The target is a HEAT repeat domain-containing protein from Herbaspirillum, or possibly one domain of it. The site of interest is a largely helical surface with adjoining loops, and the binder is a nanobody of 114 residues.

Target sequence: MYKLYDEYLGRDFSSDYWSDEGISQAGLILSRFTDSDWSALATSCLGKPEKWGIRCAETLGDIQSYNAILVLLQLLKSVNSDIRVAVLDSIRSHLSSAAYISPHVQEITDAVAQIRESRGVDHIVNLVLTSIEKQMVRLQMG

Starting nanobody: QVQLQESGGGLVQAGGSLRLSCAASGSTEVFLAMGWYRQAPGKQREFVAISELLGIKYAGSVKGRFTISRDNAKNTVYLQMNSLEPEDTAVYYCNVHHDGVNYWGQGTQVTVSA

Predicted starting complex, target first:
């Protein structure tokens, strides 16, 4: 299933098709992933183009699985700031899953701080970052 | 349906060691993520250690003192706890993430006396 997902994310979609249908179809492929497929995704995702990385982050936001969080955290290591922002936006969908997020609070907190210090961070992105910071404090306090 | 059973808790003096075990049953699959959490009296459950696809992670308070390991043939995760302190006193819970569900054991009490 990994190779199908990889090929699918690389297709020449319009933004409208991706938003309307593409994310849902990629989610169906992910619903069939084995542990081997998740391993292949986690080990390969940083080597992919920017558009592929953003699509990957977007599709993982809807997947209620610890493996989705692991791949999001791998993508969070990207040198591409647009990928990192897309990852943090998708991590927000998982913040109610304390057991999923608690092992990673420091890593997420550090990534938020790094983005806040970069040039070009707009007000809307800062609101997203503030939401994440508040939830990270709650998870640490219990 | 996954079921978890912890063992190895008990009373130990400060500076001592304990080894916790957690056996998983109800699935033939090897789990990608197995871990340990703890809850002290009057506190929220907190992360201790996890063995997952991309490696091993520890809470800062236990790093260097605790070691997580696994026996995949037995679907069992272990927590070796060395240099125990009174602050480590808690109920320790085994945790597995599987098919979008968190599975928790019943917990095992660890008490560290001064």
């Amino acid at each position: 299933m990994y190779k199908l997902y990889d090929e699918y994310l690389g297709r020449d979609f319009s933004s409208d098709y991706w938003s309307d249908e593409g994310i849902s179809q990629a989610g169906l492929i992910l619903s069939r992933f084995t542990d081997s497929d998740w391993s292949a995704l986690a080990t390969s995702c940083l080597g992919k183009p920017e558009k592929w990385g953003i699509r990957c982050a977007e599709t993982l936001g809807d997947i209620q699985s610890y493996n989705a969080i692991l791949v999001l955290l791998q993508l969070l290591k990207s040198v591409n700031s647009d990928i990192r922002v897309a990852v943090l936006d998708s991590i927000r969908s998982h913040l109610s899953s304390a057991a999923y997020i608690s092992p990673h609070v420091q890593e997420i907190t550090d990534a938020v701080a790094q983005i806040r210090e970069s040039r070009g961070v707009d007000h809307i992105v800062n609101l997203v970052l503030t939401s994440i910071e508040k939830q990270m404090v709650r998870l640490q306090m219990g | 349906q996954v079921q978890l059973q912890e063992s190895g808790g008990g009373l130990v003096q400060a500076g001592g060691s304990l080894r916790l075990s957690c056996a998983a049953s109800g699935s033939t699959e090897v789990f990608l993520a197995m871990g340990w959490y703890r809850q002290a009296p009057g506190k929220q459950r907190e992360f201790v250690a996890i063995s997952e696809l991309l490696g091993i992670k520890y809470a800062g308070s236990v790093k260097g003192r605790f070691t997580i390991s696994r026996d995949n043939a037995k679907n069992t995760v272990y927590l070796q706890m060395n240099s125990l302190e009174p602050e480590d006193t808690a109920v320790y819970y085994c945790n597995v993430h599987h098919d979008g569900v968190n599975y928790w054991g019943q917990g095992t009490q660890v008490t560290v006396s001064a």

Numbering runs sequentially along each chain and follows no antibody scheme. All structures and binding effects described here are computed predictions, not measurements.

At the start, the nanobody's CDR1 lies against target D35 and Y66, its CDR2 reaches target S39, Y66, L70, Q74, P103, H104 and E107, and its CDR3 meets target Y66 and Y100. Framework residues cover target A99, S102 and P103. Each design applies one or more swaps to the template, meaning the best nanobody so far. Residues belong to the nanobody unless marked as the target's.

The first design is E52L+G100P. In CDR2, E52 hydrogen-bonds to target Y66 and rests on target L70, while G100 in CDR3 only grazes target Q64, S65 and Y100. Predicted binding after these swaps is about unchanged, and the template stays. L52 keeps the contact with target L70 but cannot make the hydrogen bond, and P100 has no lasting contact. That bond may be dispensable, or offset by new bonds from E29 to the backbone of target D35 and S36.

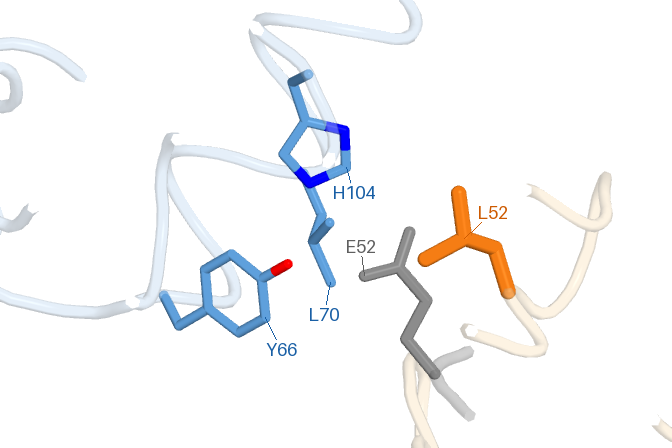
E52L is shown with target Y66, L70 and H104, with the old side chain gray, the new one orange and target residues blue. The close-ups each come from a single predicted structure, whose polar contacts are dashed; some don't hold up in repeat predictions, and the text doesn't count them.

H97L replaces a CDR3 histidine that lies against target Y66 and Y100. The prediction here is that binding goes down, and the swap is dropped. The nanobody can no longer be placed reliably, so any explanation is conjecture, but a branched leucine may fit these tyrosines less well than a flat ring.

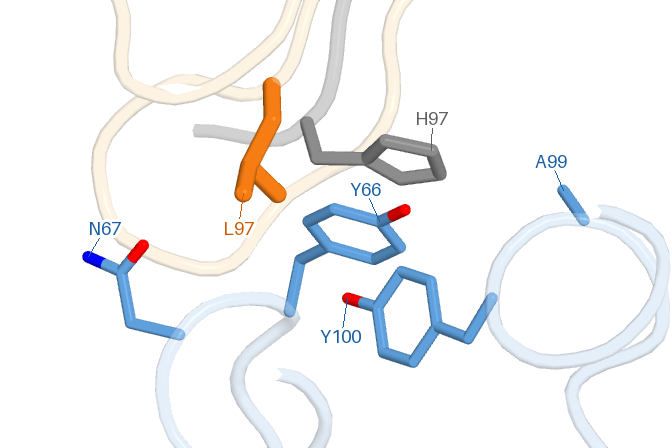
H97L, laid onto the template's pose, is shown with target Y66, N67, A99 and Y100.

L32A+L54V shortens two leucines, L32 of CDR1, which touches target D35, and L54 of CDR2, which touches target Q74. Applied to this template, the pair is predicted to be detrimental to binding and is discarded. No dependable pose emerges. Lost nonpolar surface is a plausible cause, though neither swap can be singled out.

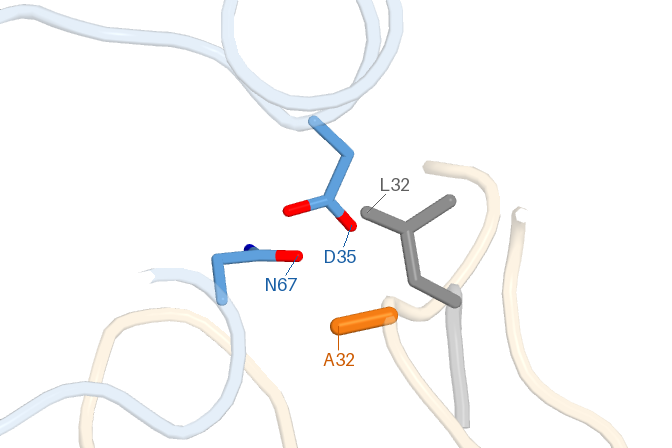
L32A is shown with target D35 and N67.

L54D puts a negative charge in place of the leucine resting on target Q74. The design is expected to match the template as a binder, so the template is retained. D54 hydrogen-bonds to target Q74 and forms a salt bridge with target K77, but also sits near the like charge of target E107. Attraction and repulsion may roughly cancel.

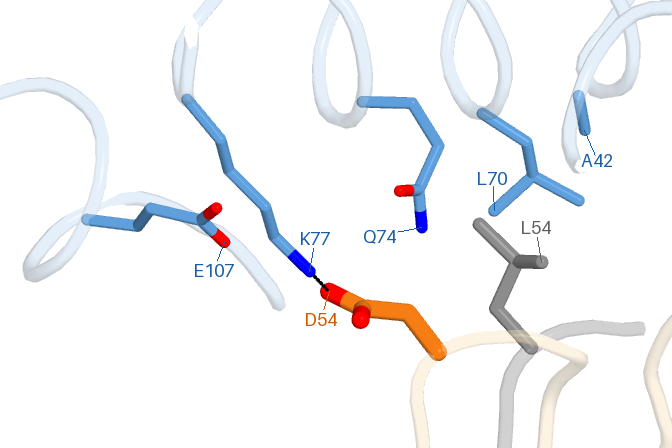
L54D is shown with target A42, L70, Q74, K77 and E107.

E52W+H97V alters E52, which contacts target Y66 and L70, together with H97, which contacts target Y66 and Y100. Modelled binding is reduced, and neither swap is kept. The binding arrangement becomes uncertain. Both positions border the same tyrosine, and either the bulk of tryptophan or the loss of histidine could disturb the fit.

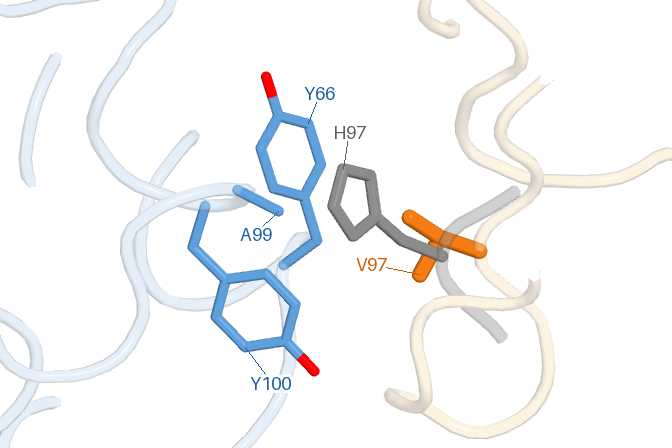
H97V, overlaid on the template's pose, is shown with target Y66, A99 and Y100.

In L53V+N102D, the outgoing residues are L53 of CDR2, against target S39, and N102 of CDR3, against target Y100. Predicted binding is flat, and the template stands. V53 merely brushes target S39 and L70, while D102 stays on target Y100 and adds a hydrogen bond to it. A small loss may balance a small gain, or neither may matter much.

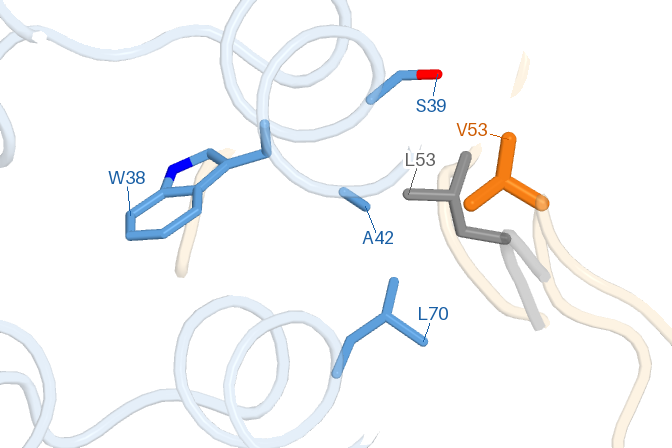
L53V is shown with target W38, S39, A42 and L70.

L32R+L53Y replaces the leucines touching target D35 and S39, respectively. The combination is predicted to weaken binding and is set aside. Although arginine could in principle pair with target D35, the model finds no convincing placement. One or both of the longer side chains may be hard to accommodate.

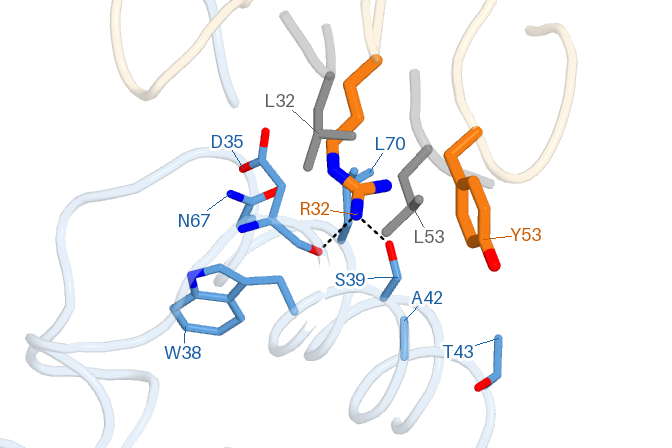
L32R+L53Y is shown with target D35, W38, S39, N67 and L70.

H97V alone replaces the histidine lying on target Y66 and Y100. It is expected to bind about as well as the template, which remains in place. V97 holds on to target Y66 but loses target Y100. The histidine ring is therefore not essential, and leucine's poorer result may reflect its longer branched shape. This also points to tryptophan as the likelier problem in E52W+H97V.

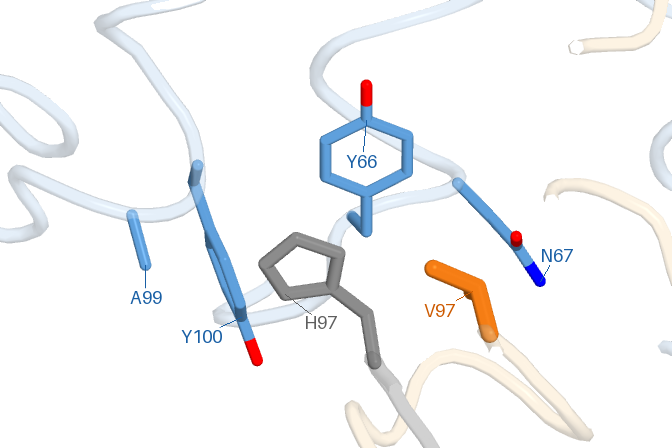
H97V is shown with target Y66, N67, A99 and Y100.

A33F+E52D changes two neighbours of target Y66: A33 of CDR1 touches it, and E52 hydrogen-bonds to it while touching target L70. Computed binding is essentially unchanged, so the pair is not adopted. D52 preserves both interactions and lies against the tyrosine, as does F33, but I50 loses contact with it. Packing around this ring seems redistributed rather than increased.

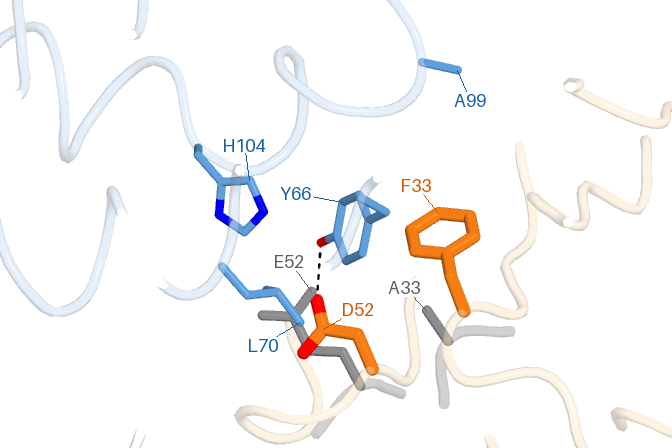
A33F+E52D is shown with target Y66, L70, A99 and H104.

L54F substitutes an aromatic ring for the leucine against target Q74. Here predicted binding goes up, and the design becomes the template. F54 keeps that contact and extends to target A42 and T43. The broader side chain probably covers helical surface that leucine leaves exposed, including the methyl groups of the alanine and threonine.

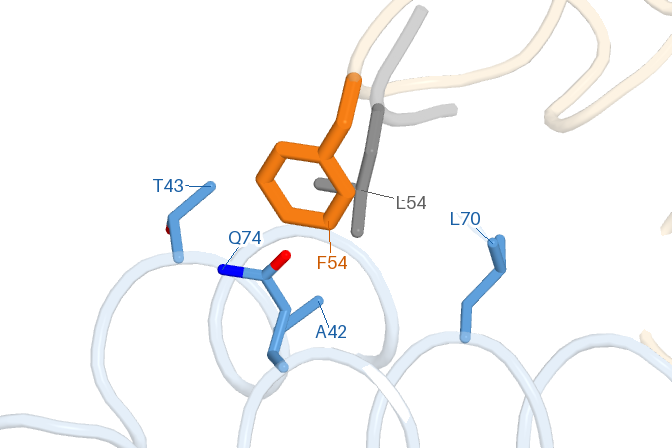
L54F is shown with target A42, T43, L70 and Q74.

L53K+F54L replaces L53, on target S39, and F54, on target A42, T43 and Q74. The pair is predicted to be strongly detrimental to binding, and the template is kept. No trustworthy pose is found. Giving up the ring presumably forfeits its benefit, but the starting nanobody docks with L54, so the long, charged lysine probably does further harm.

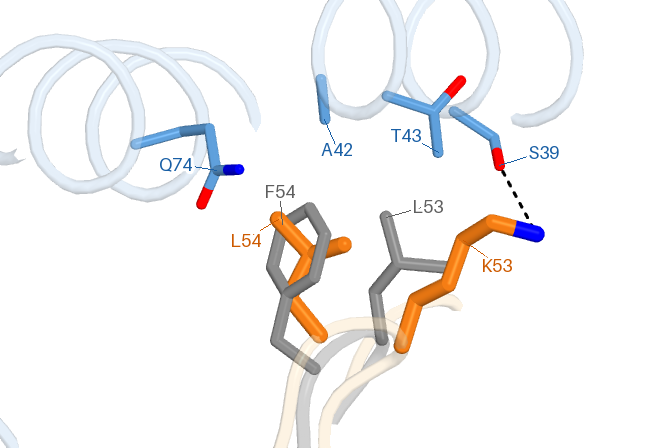
L53K+F54L is shown with target S39, A42, T43 and Q74.

L53P+V101A changes the leucine beside target S39 and a CDR3 valine that has no persistent target contact. The design is expected to outperform the template as a binder, and both swaps are carried forward. P53 rests on target L70, while A101 remains out of contact. L32 now reaches target Y66 and H97 reaches target A99, although H98 and D99 lose hydrogen bonds to target D35. Proline may hold CDR2 in a favourable shape, but the alanine could contribute indirectly.

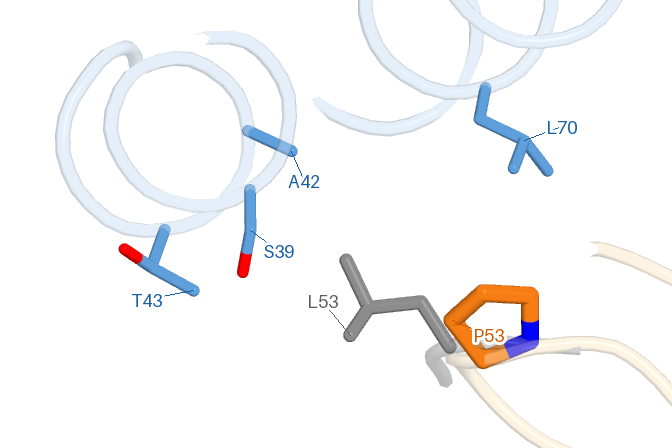
L53P is shown with target S39, A42, T43 and L70.

H97Y enlarges the histidine that now touches target Y66, A99 and Y100. Predicted binding is greatly reduced, and the swap is rejected. Y97 still meets both tyrosines and hydrogen-bonds to the backbone of target A99, while L32 loses target Y66. The contacts hardly explain so large a fall, though crowding would be consistent with the tolerance of valine and the poorer fit of leucine.

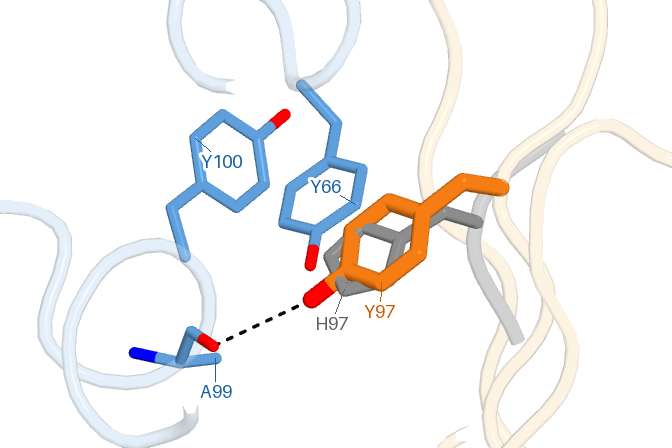
H97Y is shown with target Y66, A99 and Y100.

E52N removes the charge from the residue that hydrogen-bonds to target Y66. The computed effect on binding is flat, leaving the template as it is. N52 maintains the bond, which suggests that a negative charge is unnecessary here. K57 loses its hydrogen bond to target H104 and its salt bridge with target E107, without an evident net penalty.

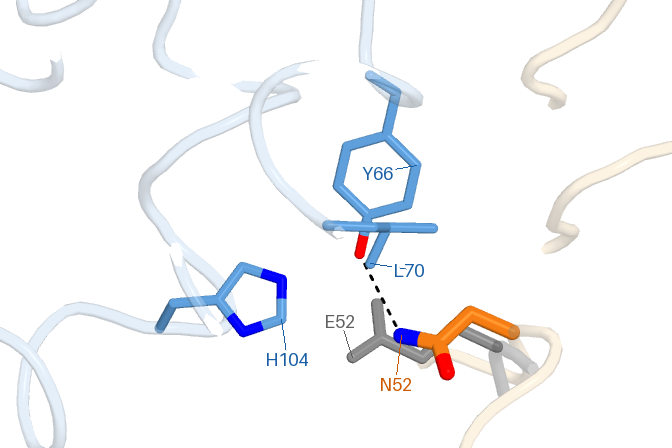
E52N is shown with target Y66, L70 and H104.

I50Q+F54L alters two CDR2 residues, I50 against target P103 and F54 against target A42 and Q74. Together they are predicted to be highly detrimental to binding, and neither is retained. Q50 gives up the proline contact for a hydrogen bond to target Y66, and L54 touches target A42, L70 and Q74. Reduced hydrophobic burial at either position could be responsible, and restored bonds from H98 and D99 to target D35 do not make up for it.

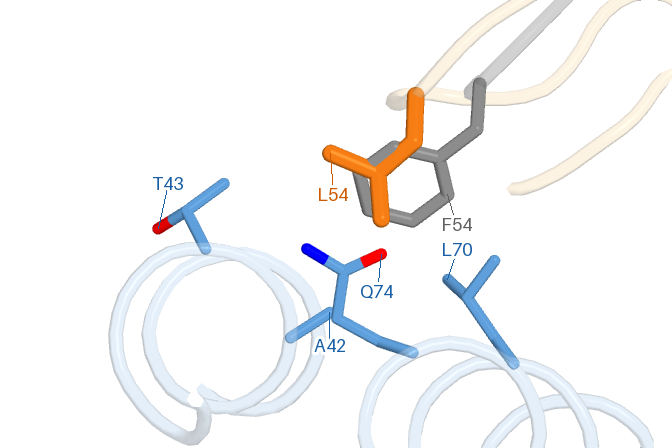
F54L is shown with target A42, T43, L70 and Q74.

F54P+N102M replaces the ring on target A42 and Q74, along with an asparagine now only skimming target A99 and Y100. The template is expected to remain by far the better binder. M102 settles against both of its target neighbours, but P54 reaches only target Q74, and L32 leaves target Y66. Lost coverage at position 54 is a likely cause, perhaps compounded by consecutive prolines straining CDR2.

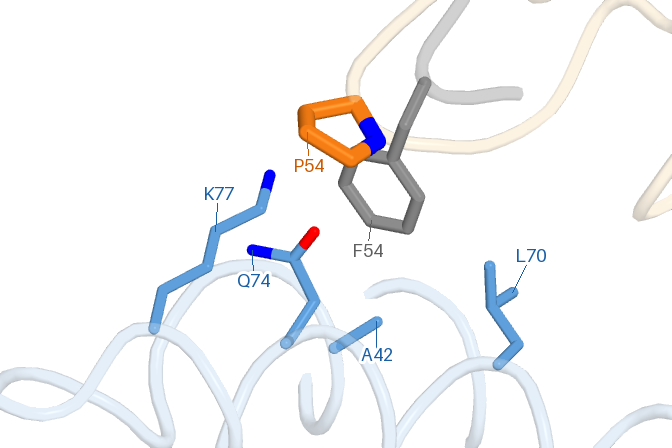
F54P is shown with target A42, L70, Q74 and K77.

F54N+N102F again changes the ring on target A42 and Q74 and the asparagine near target A99 and Y100. Modelled binding is reduced, so the template is unchanged. N54 trades its packing for a hydrogen bond to the backbone of target L70. F102 lies against target Y66, A99 and Y100, but L32 and A33 both lose target Y66. The new CDR3 contacts apparently fail to compensate for what CDR1 and CDR2 surrender.

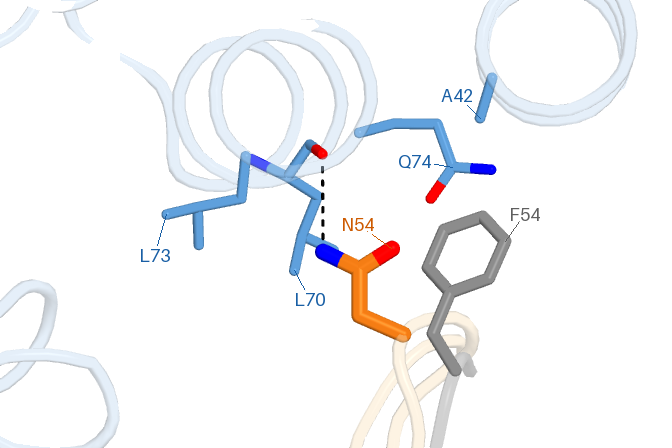
F54N is shown with target A42, L70, L73 and Q74.

L32F+E52D replaces L32, which now rests on target Y66, N67 and L70, and E52, which hydrogen-bonds to target Y66. Predicted binding goes up, and this design becomes the template. F32 keeps the leucine's contacts, extends to target D35 and W38, and hydrogen-bonds to target D35 through its backbone. D52 retains its bond while packing against target Y66 and L70, and H98 regains its bond to target D35. The ring plausibly fills the space between the helices more completely, but neither swap is tested alone.

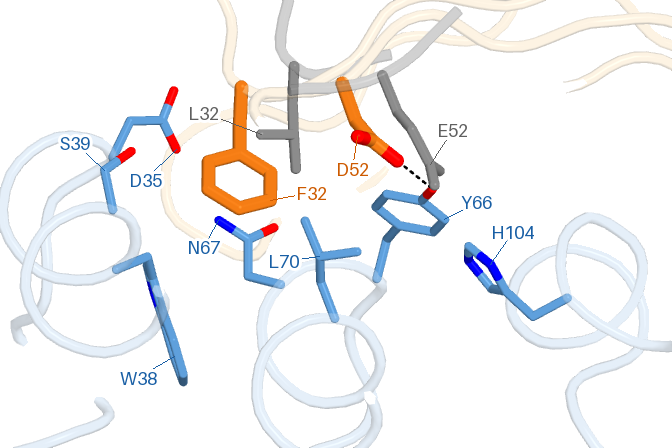
L32F+E52D is shown with target D35, W38, Y66, N67, L70 and H104.

The best design overall carries L32F+E52D+L53P+L54F+V101A. It is predicted to bind far better than the starting nanobody, and its interface is modelled with confidence.

Final nanobody: QVQLQESGGGLVQAGGSLRLSCAASGSTEVFFAMGWYRQAPGKQREFVAISDPFGIKYAGSVKGRFTISRDNAKNTVYLQMNSLEPEDTAVYYCNVHHDGANYWGQGTQVTVSA

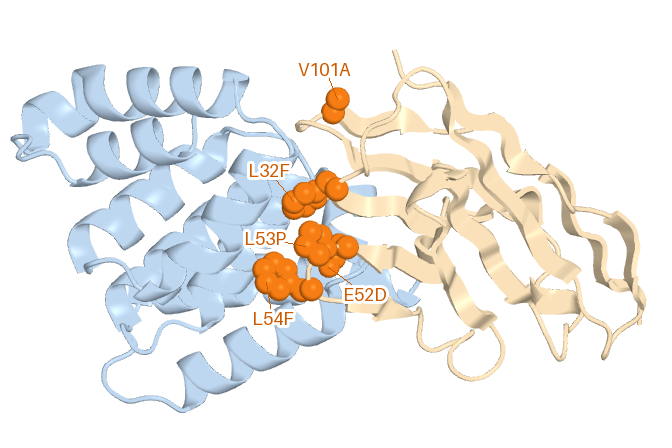
The final complex is shown with the target pale blue, the nanobody pale orange and the side chains that differ from the start as orange spheres.

For this target, the predictions favour broad nonpolar coverage of the surface around its Y66 and L70. The clearest preference is phenylalanine at nanobody position 54, spanning target A42, T43, L70 and Q74. Phenylalanine at 32, reaching target W38, is also favoured, at least alongside D52. Between these rings, compact residues suit CDR2: proline at 53, supported together with A101, and aspartate at 52, although that position tolerates glutamate, asparagine and leucine.

The predictions also favour keeping I50 against target Y66 and P103, and histidine at 97, where valine is tolerated. Framework Y37, F47 and W104 cover target A99, S102 and P103, while K57 pairs with target E107, though none of these nanobody residues is varied. The swaps to avoid are leucine or tyrosine at 97 and, on evidence from paired swaps, tryptophan at 52, lysine or tyrosine at 53, and alanine or arginine at 32. Every design that gives up F54 is predicted to bind less well, even when it gains hydrogen bonds.